Designing a small binder for an SDR family oxidoreductase

This site on a bacterial SDR family oxidoreductase poses a two-part chemical problem. A strand offers backbone groups that need hydrogen-bond partners, while the neighbouring helices present largely greasy side chains mixed with a few polar ones. A binder has to fit both at once.

Target sequence: MTKALLPHLSKGAVIINSTSVTAYKGSEQLLDYSATKGALVAFTRSLSQNLVEKGIRVNAVAPGPVWTPLIPSSFDAEKVSHFGDQVPMKRAGQPYEIAGAYLYLASDESSYMTGQVLHPNGGVIVNS

Starting binder, 84 residues: QRYIIFFVSKEEAEEIAEAIARRLREYFGLSREVKIAESIEEARRYPVDTLVLIFDKDEGEIRMIIRRRRGGSVDEIEFILFAQ

Structure prediction before any mutation:
């Protein structure tokens, strides 16, 4: 997707890569989260290096569990009742609690940031 | 003229798009409420200084646009939240 759009990007563009962990599946979701995060970090770093001389910043958001309409429609009542219990804050975040990360990375407030990842994830400690 | 590309799943982009749009409305100081459209053509029918969130089913894309008056011309800022 992003690669197909690269020839059409103008100077000053900002790319924000995102992946979600709202589809947690018990303890296996933590392993999937780590692998997905690793891929996101590597892609974000590589793309940022390729685009920096064009004035295009590339960053990422890696949210933790987020309350969305898909959660109650995708899981039974037992799983819904525990959604978010695995993060230190012991709750899922709300969309407004995640949206600020995208705003910050899209705006000039983050003009010195490229190749970086923000982790609005309820306190899960992430190295690099 | 600034293009922002999000790599999110379509479902998750749909779920957080309105929250992002509201925060961007505040950032740009727009007095009009966020509007929702199904195409860029529909979106451009709203007045300038309206942030329009577009769920384009035909292209499978999620975008936002803001048309802003700059002196005697209208500039367009486009955000891409999901594209296939």

All structures and effects on binding described here come from a prediction model, with no laboratory measurement behind them.

The binder's first strand pairs with target V14 to S18, and its first helix lies across target P95 to S107. Each trial makes one or two swaps in the current lead, initially the starting binder. Swaps carry forward only when they produce a new lead.

Trial 1. What does F7→A do? Binder F7, in the first strand, packs against target T2, N17 and F43, and its backbone pairs with target I16 and S18. Result: The design is much less likely to bind, by the model. No reliable pose emerges. Alanine can still make backbone hydrogen bonds, so the missing bulk of the ring is the likely cause.

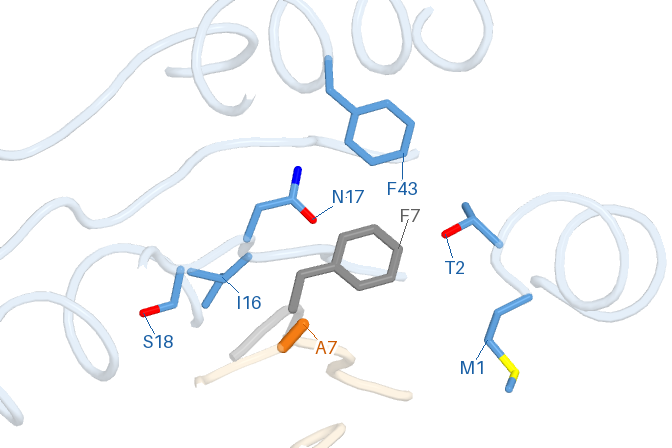
F7→A near target T2, N17 and F43, with the old side chain gray, the new one orange and target residues blue. Each close-up shows one of several predicted models, with close polar atoms joined by dashes; the description keeps to bonds found in a majority of the models.

Trial 2. How does I5→R fare? On the same strand, binder I5 rests against target L5, L9 and I15 and pairs with the backbone of target V14 and I16. Result: The model finds binding far less likely and cannot place the binder with confidence. A long, charged side chain probably suits this greasy patch poorly.

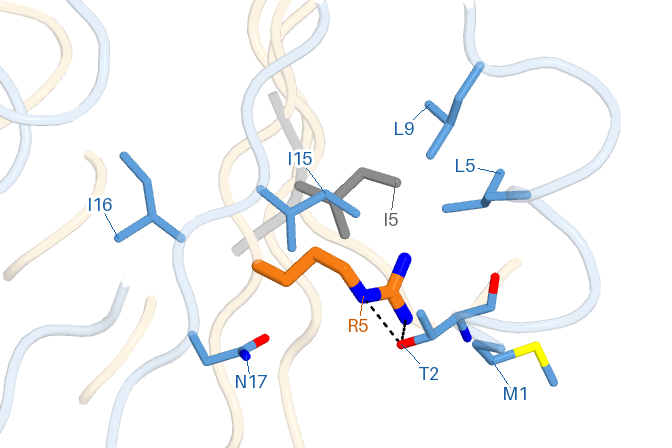
I5→R near target L5, L9 and I15.

Trial 3. What follows from I5→D + E12→T? Binder I5 sits on that greasy patch, while E12, in the first helix, hydrogen-bonds to target S20 and T22. Result: Predicted binding is about as likely as before, so the lead stays. The pose is different, however: D5 only grazes target F75, and T12 lies against target T68. This tie therefore does not show that aspartate fits the original patch.

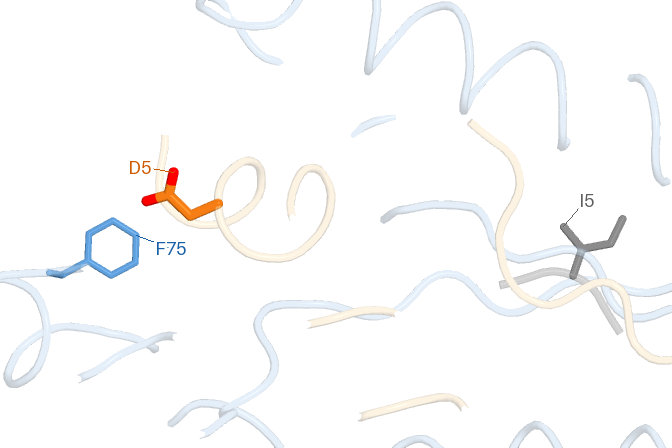
I5→D with target F75, the old binder laid onto the new pose.

Trial 4. Does E11→V matter? Binder E11, in the first helix, only brushes target L70. Result: By the model, the chance of binding hardly moves. Valine brushes L70 too, and binder F7 loses touch with target F43. Position 11 seems too peripheral for this change of chemistry to count.

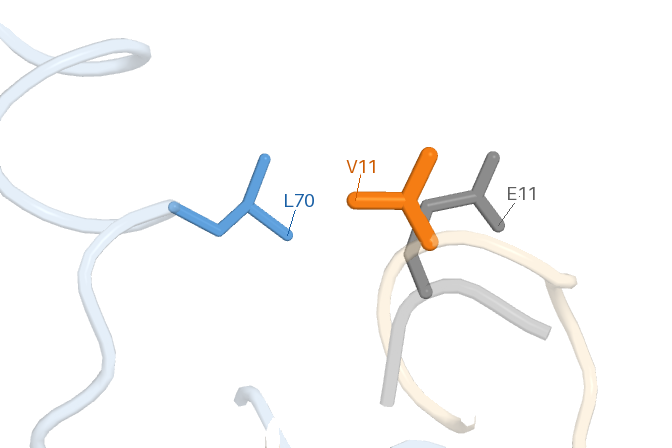
E11→V beside target L70.

Trial 5. What about Q1→H + F7→T? Binder Q1, at the chain's tip, grazes target S10, and F7 packs on target T2, N17 and F43. Result: This pair is less likely to bind, by the model. H1 skims target G12 to V14, and T7 hydrogen-bonds to the backbone of target S18 but lacks the ring's packing. That echoes trial 1, though the two swaps cannot be separated.

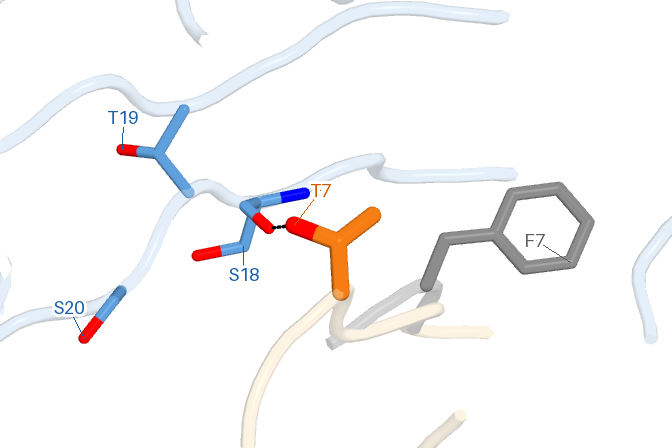
F7→T near target S18, T19 and S20, the old binder laid onto the new pose.

Trial 6. How does E15→F play out? Binder E15, in the first helix, lies against target T68 and L70, hydrogen-bonding to T68 and the L70 backbone. Result: The model rates the design more likely to bind, and it becomes the current lead. F15 packs on target T68 and P69. Binder I16 also reaches target I98, and R23 reaches target Y96 and A99, although F7 leaves target F43. Covering this surface with a ring appears to be worth more than the lost hydrogen bonds.

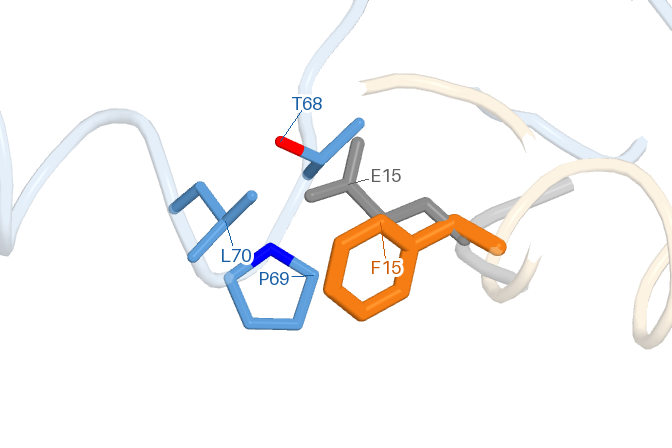
E15→F beside target T68, P69 and L70.

Trial 7. What is the effect of F6→I? Binder F6, in the first strand, packs against target I16 and Y102. Result: The modelled likelihood of binding is essentially unchanged, and the swap is set aside. Isoleucine meets the same two residues, while small gains along the strand accompany losses along the helix. Either hydrophobic shape seems to serve.

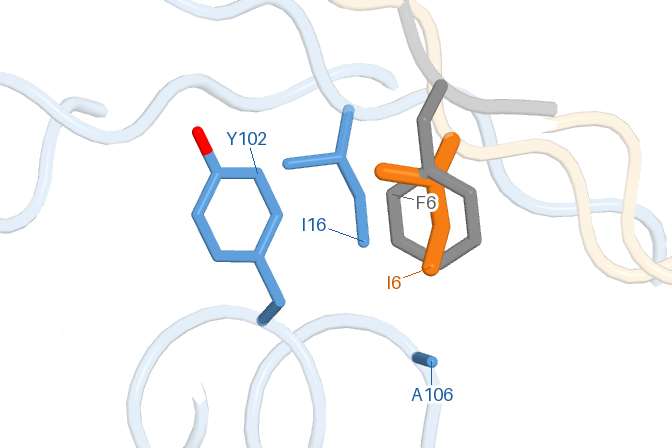
F6→I near target I16, Y102 and A106.

Trial 8. And E26→N? Binder E26, late in the first helix, both hydrogen-bonds to target Y96 and packs on it. Result: Binding becomes less likely, by the model. N26 makes no lasting contact, and binder R23 loses its packing on target Y96 and A99. Asparagine is probably too short to reach the tyrosine.

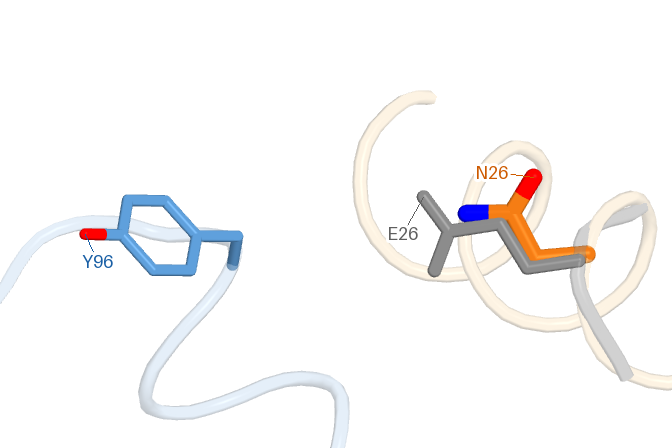
E26→N beside target Y96.

Trial 9. What comes of F6→I + I20→L? Binder F6 touches target I16 and Y102, and I20, in the first helix, touches target A99 and Y102. Result: By the model, this pair is more likely to bind, and both swaps enter the current lead. The pose shifts. I6 keeps the old partners, L20 packs on target Y102 and L103, and binder F79 gains target A106. Since F6→I alone changed little, leucine's different branching probably supplies the gain, perhaps with help from I6.

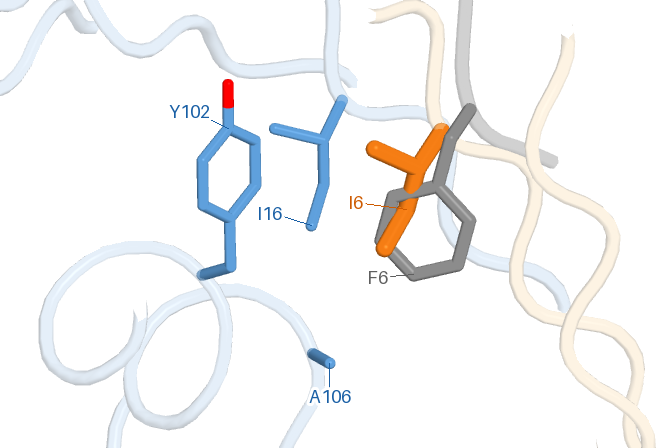
F6→I, one swap of the pair, near target I16, Y102 and A106.

Trial 10. Where does V8→I + F82→Q leave the design? Binder V8, in the first strand, now only grazes target S18 and Y102. F82, in the fifth strand, packs on target M1 and L5. Result: The model again finds binding more likely, and this becomes the current lead. I8 packs on target S18, Q82 lies against target T2, and binder Q84 gains a hydrogen bond to the S18 backbone. A closer fit around S18 may outweigh some packing lost elsewhere, but neither swap is tested alone.

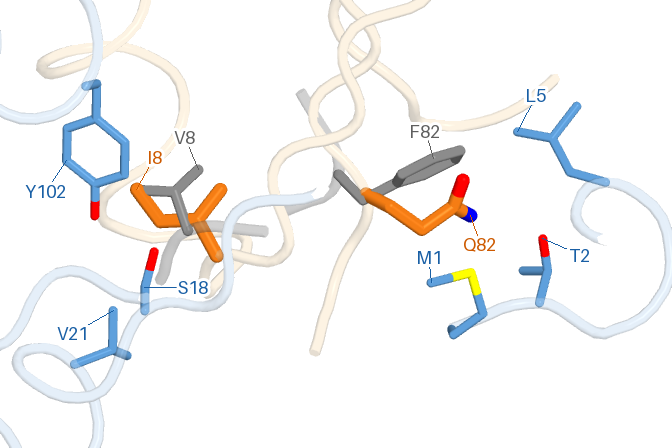
V8→I + F82→Q among target M1, T2, L5, S18 and Y102.

Trial 11. What does I16→L bring? Binder I16, in the first helix, packs on target I98 and Y102. Result: The design is about as likely to bind as the lead, by the model. Leucine keeps Y102 and trades I98 for target A99, which binder L20 also reaches. One greasy contact apparently replaces another.

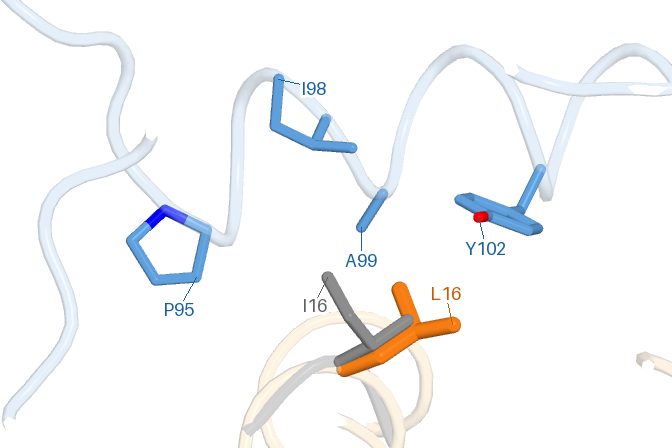
I16→L near target I98, A99 and Y102.

Trial 12. How does the design respond to S9→L + A19→W? Binder S9, in a loop, has no stable contact, and A19, in the first helix, sits against target P95. Result: The predicted chance of binding falls. L9 reaches target S20, W19 covers target P95 and Y96, and binder E12 gains hydrogen bonds. However, binder F7 and Q84 each lose a hydrogen bond to target S18, and binder I16 leaves target I98. Added bulk at either position may unsettle the existing fit.

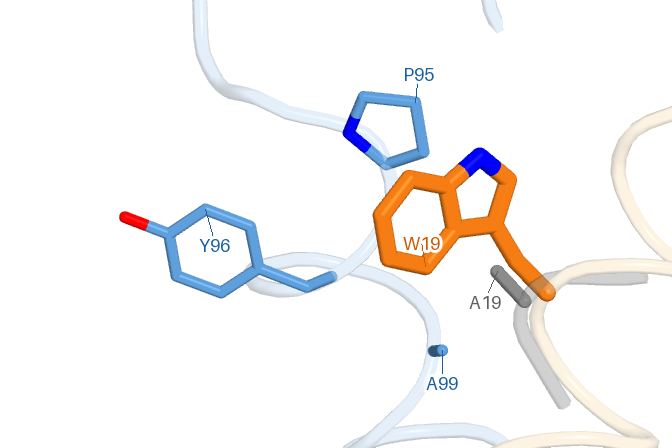
A19→W near target P95, Y96 and A99.

Trial 13. What happens with I16→E + A19→G? Binder I16 rests on target I98 and Y102, and A19 on target P95. Result: The model makes this design far less likely to bind. E16 still touches both partners, but G19 only skims target A99, and binder Y27 loses target S107. A charge against greasy residues may be costly, and glycine both removes packing and tends to weaken helices. Either could contribute.

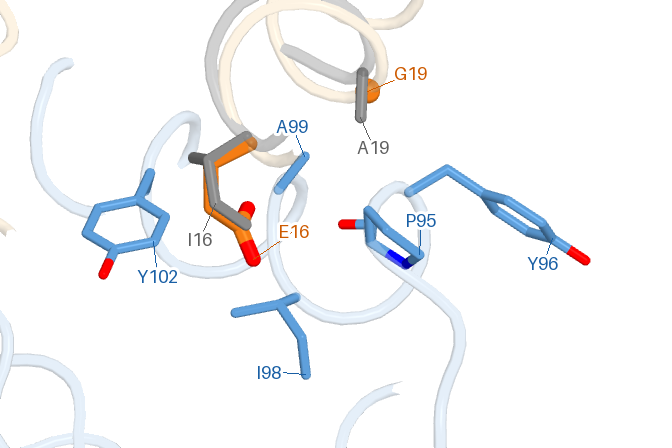
I16→E + A19→G near target P95, I98, A99 and Y102.

Trial 14. What of A19→G + R23→E? Binder A19 contacts target P95. One turn along, R23 packs on target Y96 and hydrogen-bonds to its backbone. Result: The pair is less likely to bind, by the model. Both new residues make only glancing contact, and glutamate cannot donate arginine's hydrogen bond. Trial 13 shares the glycine and falls further, hinting that E16 adds a cost of its own, though glycine is never tested alone.

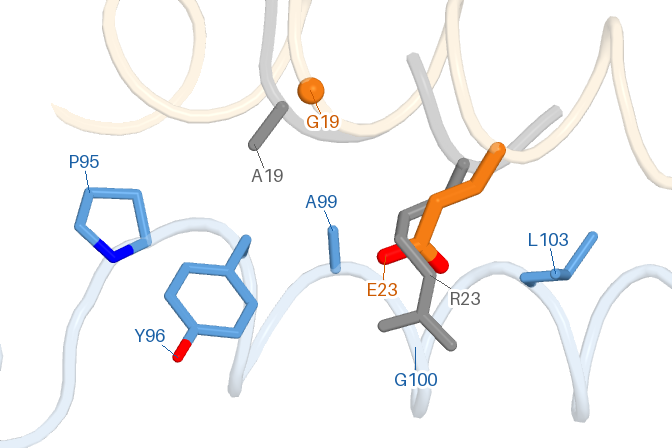
A19→G + R23→E near target P95, Y96, A99 and L103.

Trial 15. How does I5→N turn out? In the current lead, binder I5 packs on target L5 and L9 and pairs with the backbone of target V14 and I16. Result: Binding is much less likely, by the model. The pose shifts, N5 keeps only the bond to target I16, and binder I4, I8 and F79 lose packing. All three polar replacements at position 5 disturb the pose, suggesting that isoleucine helps hold the strand in place.

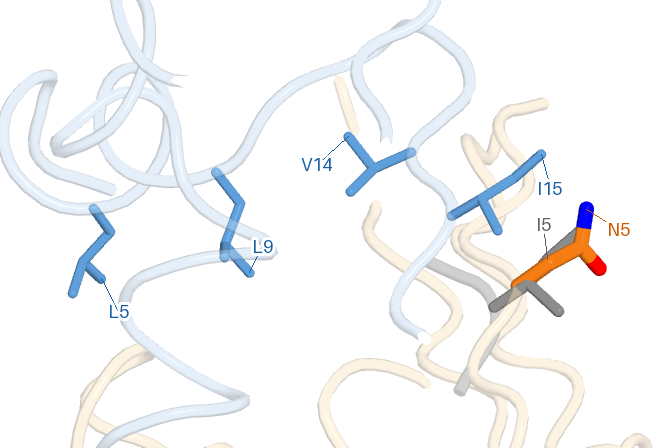
I5→N near target L5, L9, V14 and I15.

Trial 16. Does I16→L + L24→I make a difference? Binder I16 touches target I98 and Y102, and L24, farther along the helix, touches target L103. Result: The model sees no real change in the likelihood of binding. L16 sits as in trial 11, I24 only brushes L103, and binder L20 leaves target Y102. New packing by binder R22 on target Y96, and by R23 on target A99 and G100, may compensate.

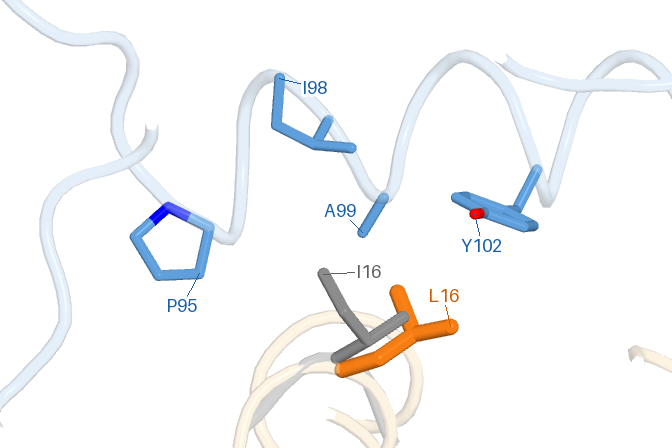
I16→L, one swap of the pair, near target I98, A99 and Y102.

Trial 17. What does E26→R do? Binder E26 hydrogen-bonds to target Y96. Result: By the model, binding is about equally likely, and the lead stands. Arginine also bonds to Y96, and binder R23 picks up target G100 and L103. Taken with trial 8, this suggests that reach matters more here than the sign of the charge.

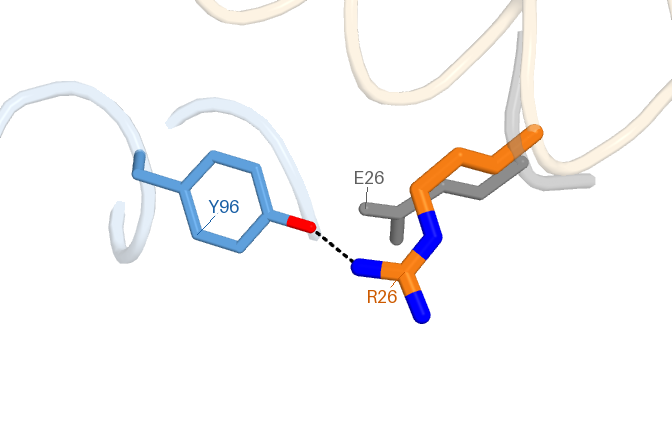
E26→R beside target Y96.

The best design overall comes from trial 10 and carries F6→I + V8→I + E15→F + I20→L + F82→Q. The model is confident of its interface and rates it far more likely to bind than the starting binder.

Final sequence: QRYIIIFISKEEAEFIAEALARRLREYFGLSREVKIAESIEEARRYPVDTLVLIFDKDEGEIRMIIRRRRGGSVDEIEFILQAQ

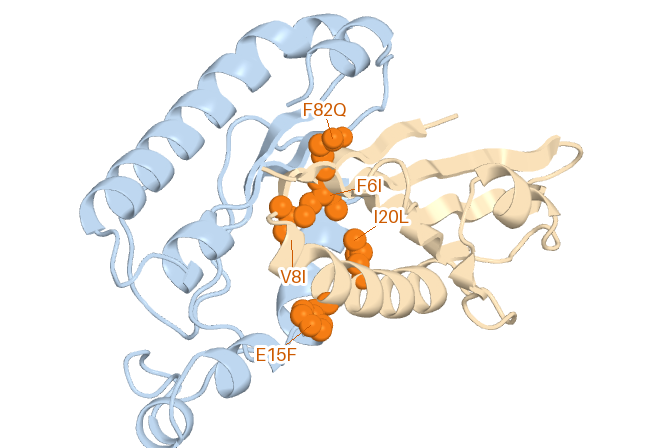
The final complex, with the target pale blue, the binder pale orange and side chains that differ from the start as orange spheres.

What does this target want? The predictions favor a binder strand paired with target V14 to S18, with isoleucine at binder position 5 against target L5 and L9 and a large hydrophobic side chain at 7. Position 6 accepts phenylalanine or isoleucine. I8 and Q82 are favored as a pair.

Along the binder helix, the predictions favor phenylalanine at 15 over target T68 to L70, isoleucine or leucine at 16, and leucine at 20 against target Y102 and L103. Binder L24 and Y27 continue that greasy face. Near target Y96, they favor keeping arginine at 23 and a long hydrogen-bonding side chain at 26.

They weigh against polar residues at binder position 5, small ones at 7 and a short one at 26. On the less certain evidence of paired swaps, they also discourage glutamate at 16 or 23, and glycine or tryptophan in place of the alanine at 19.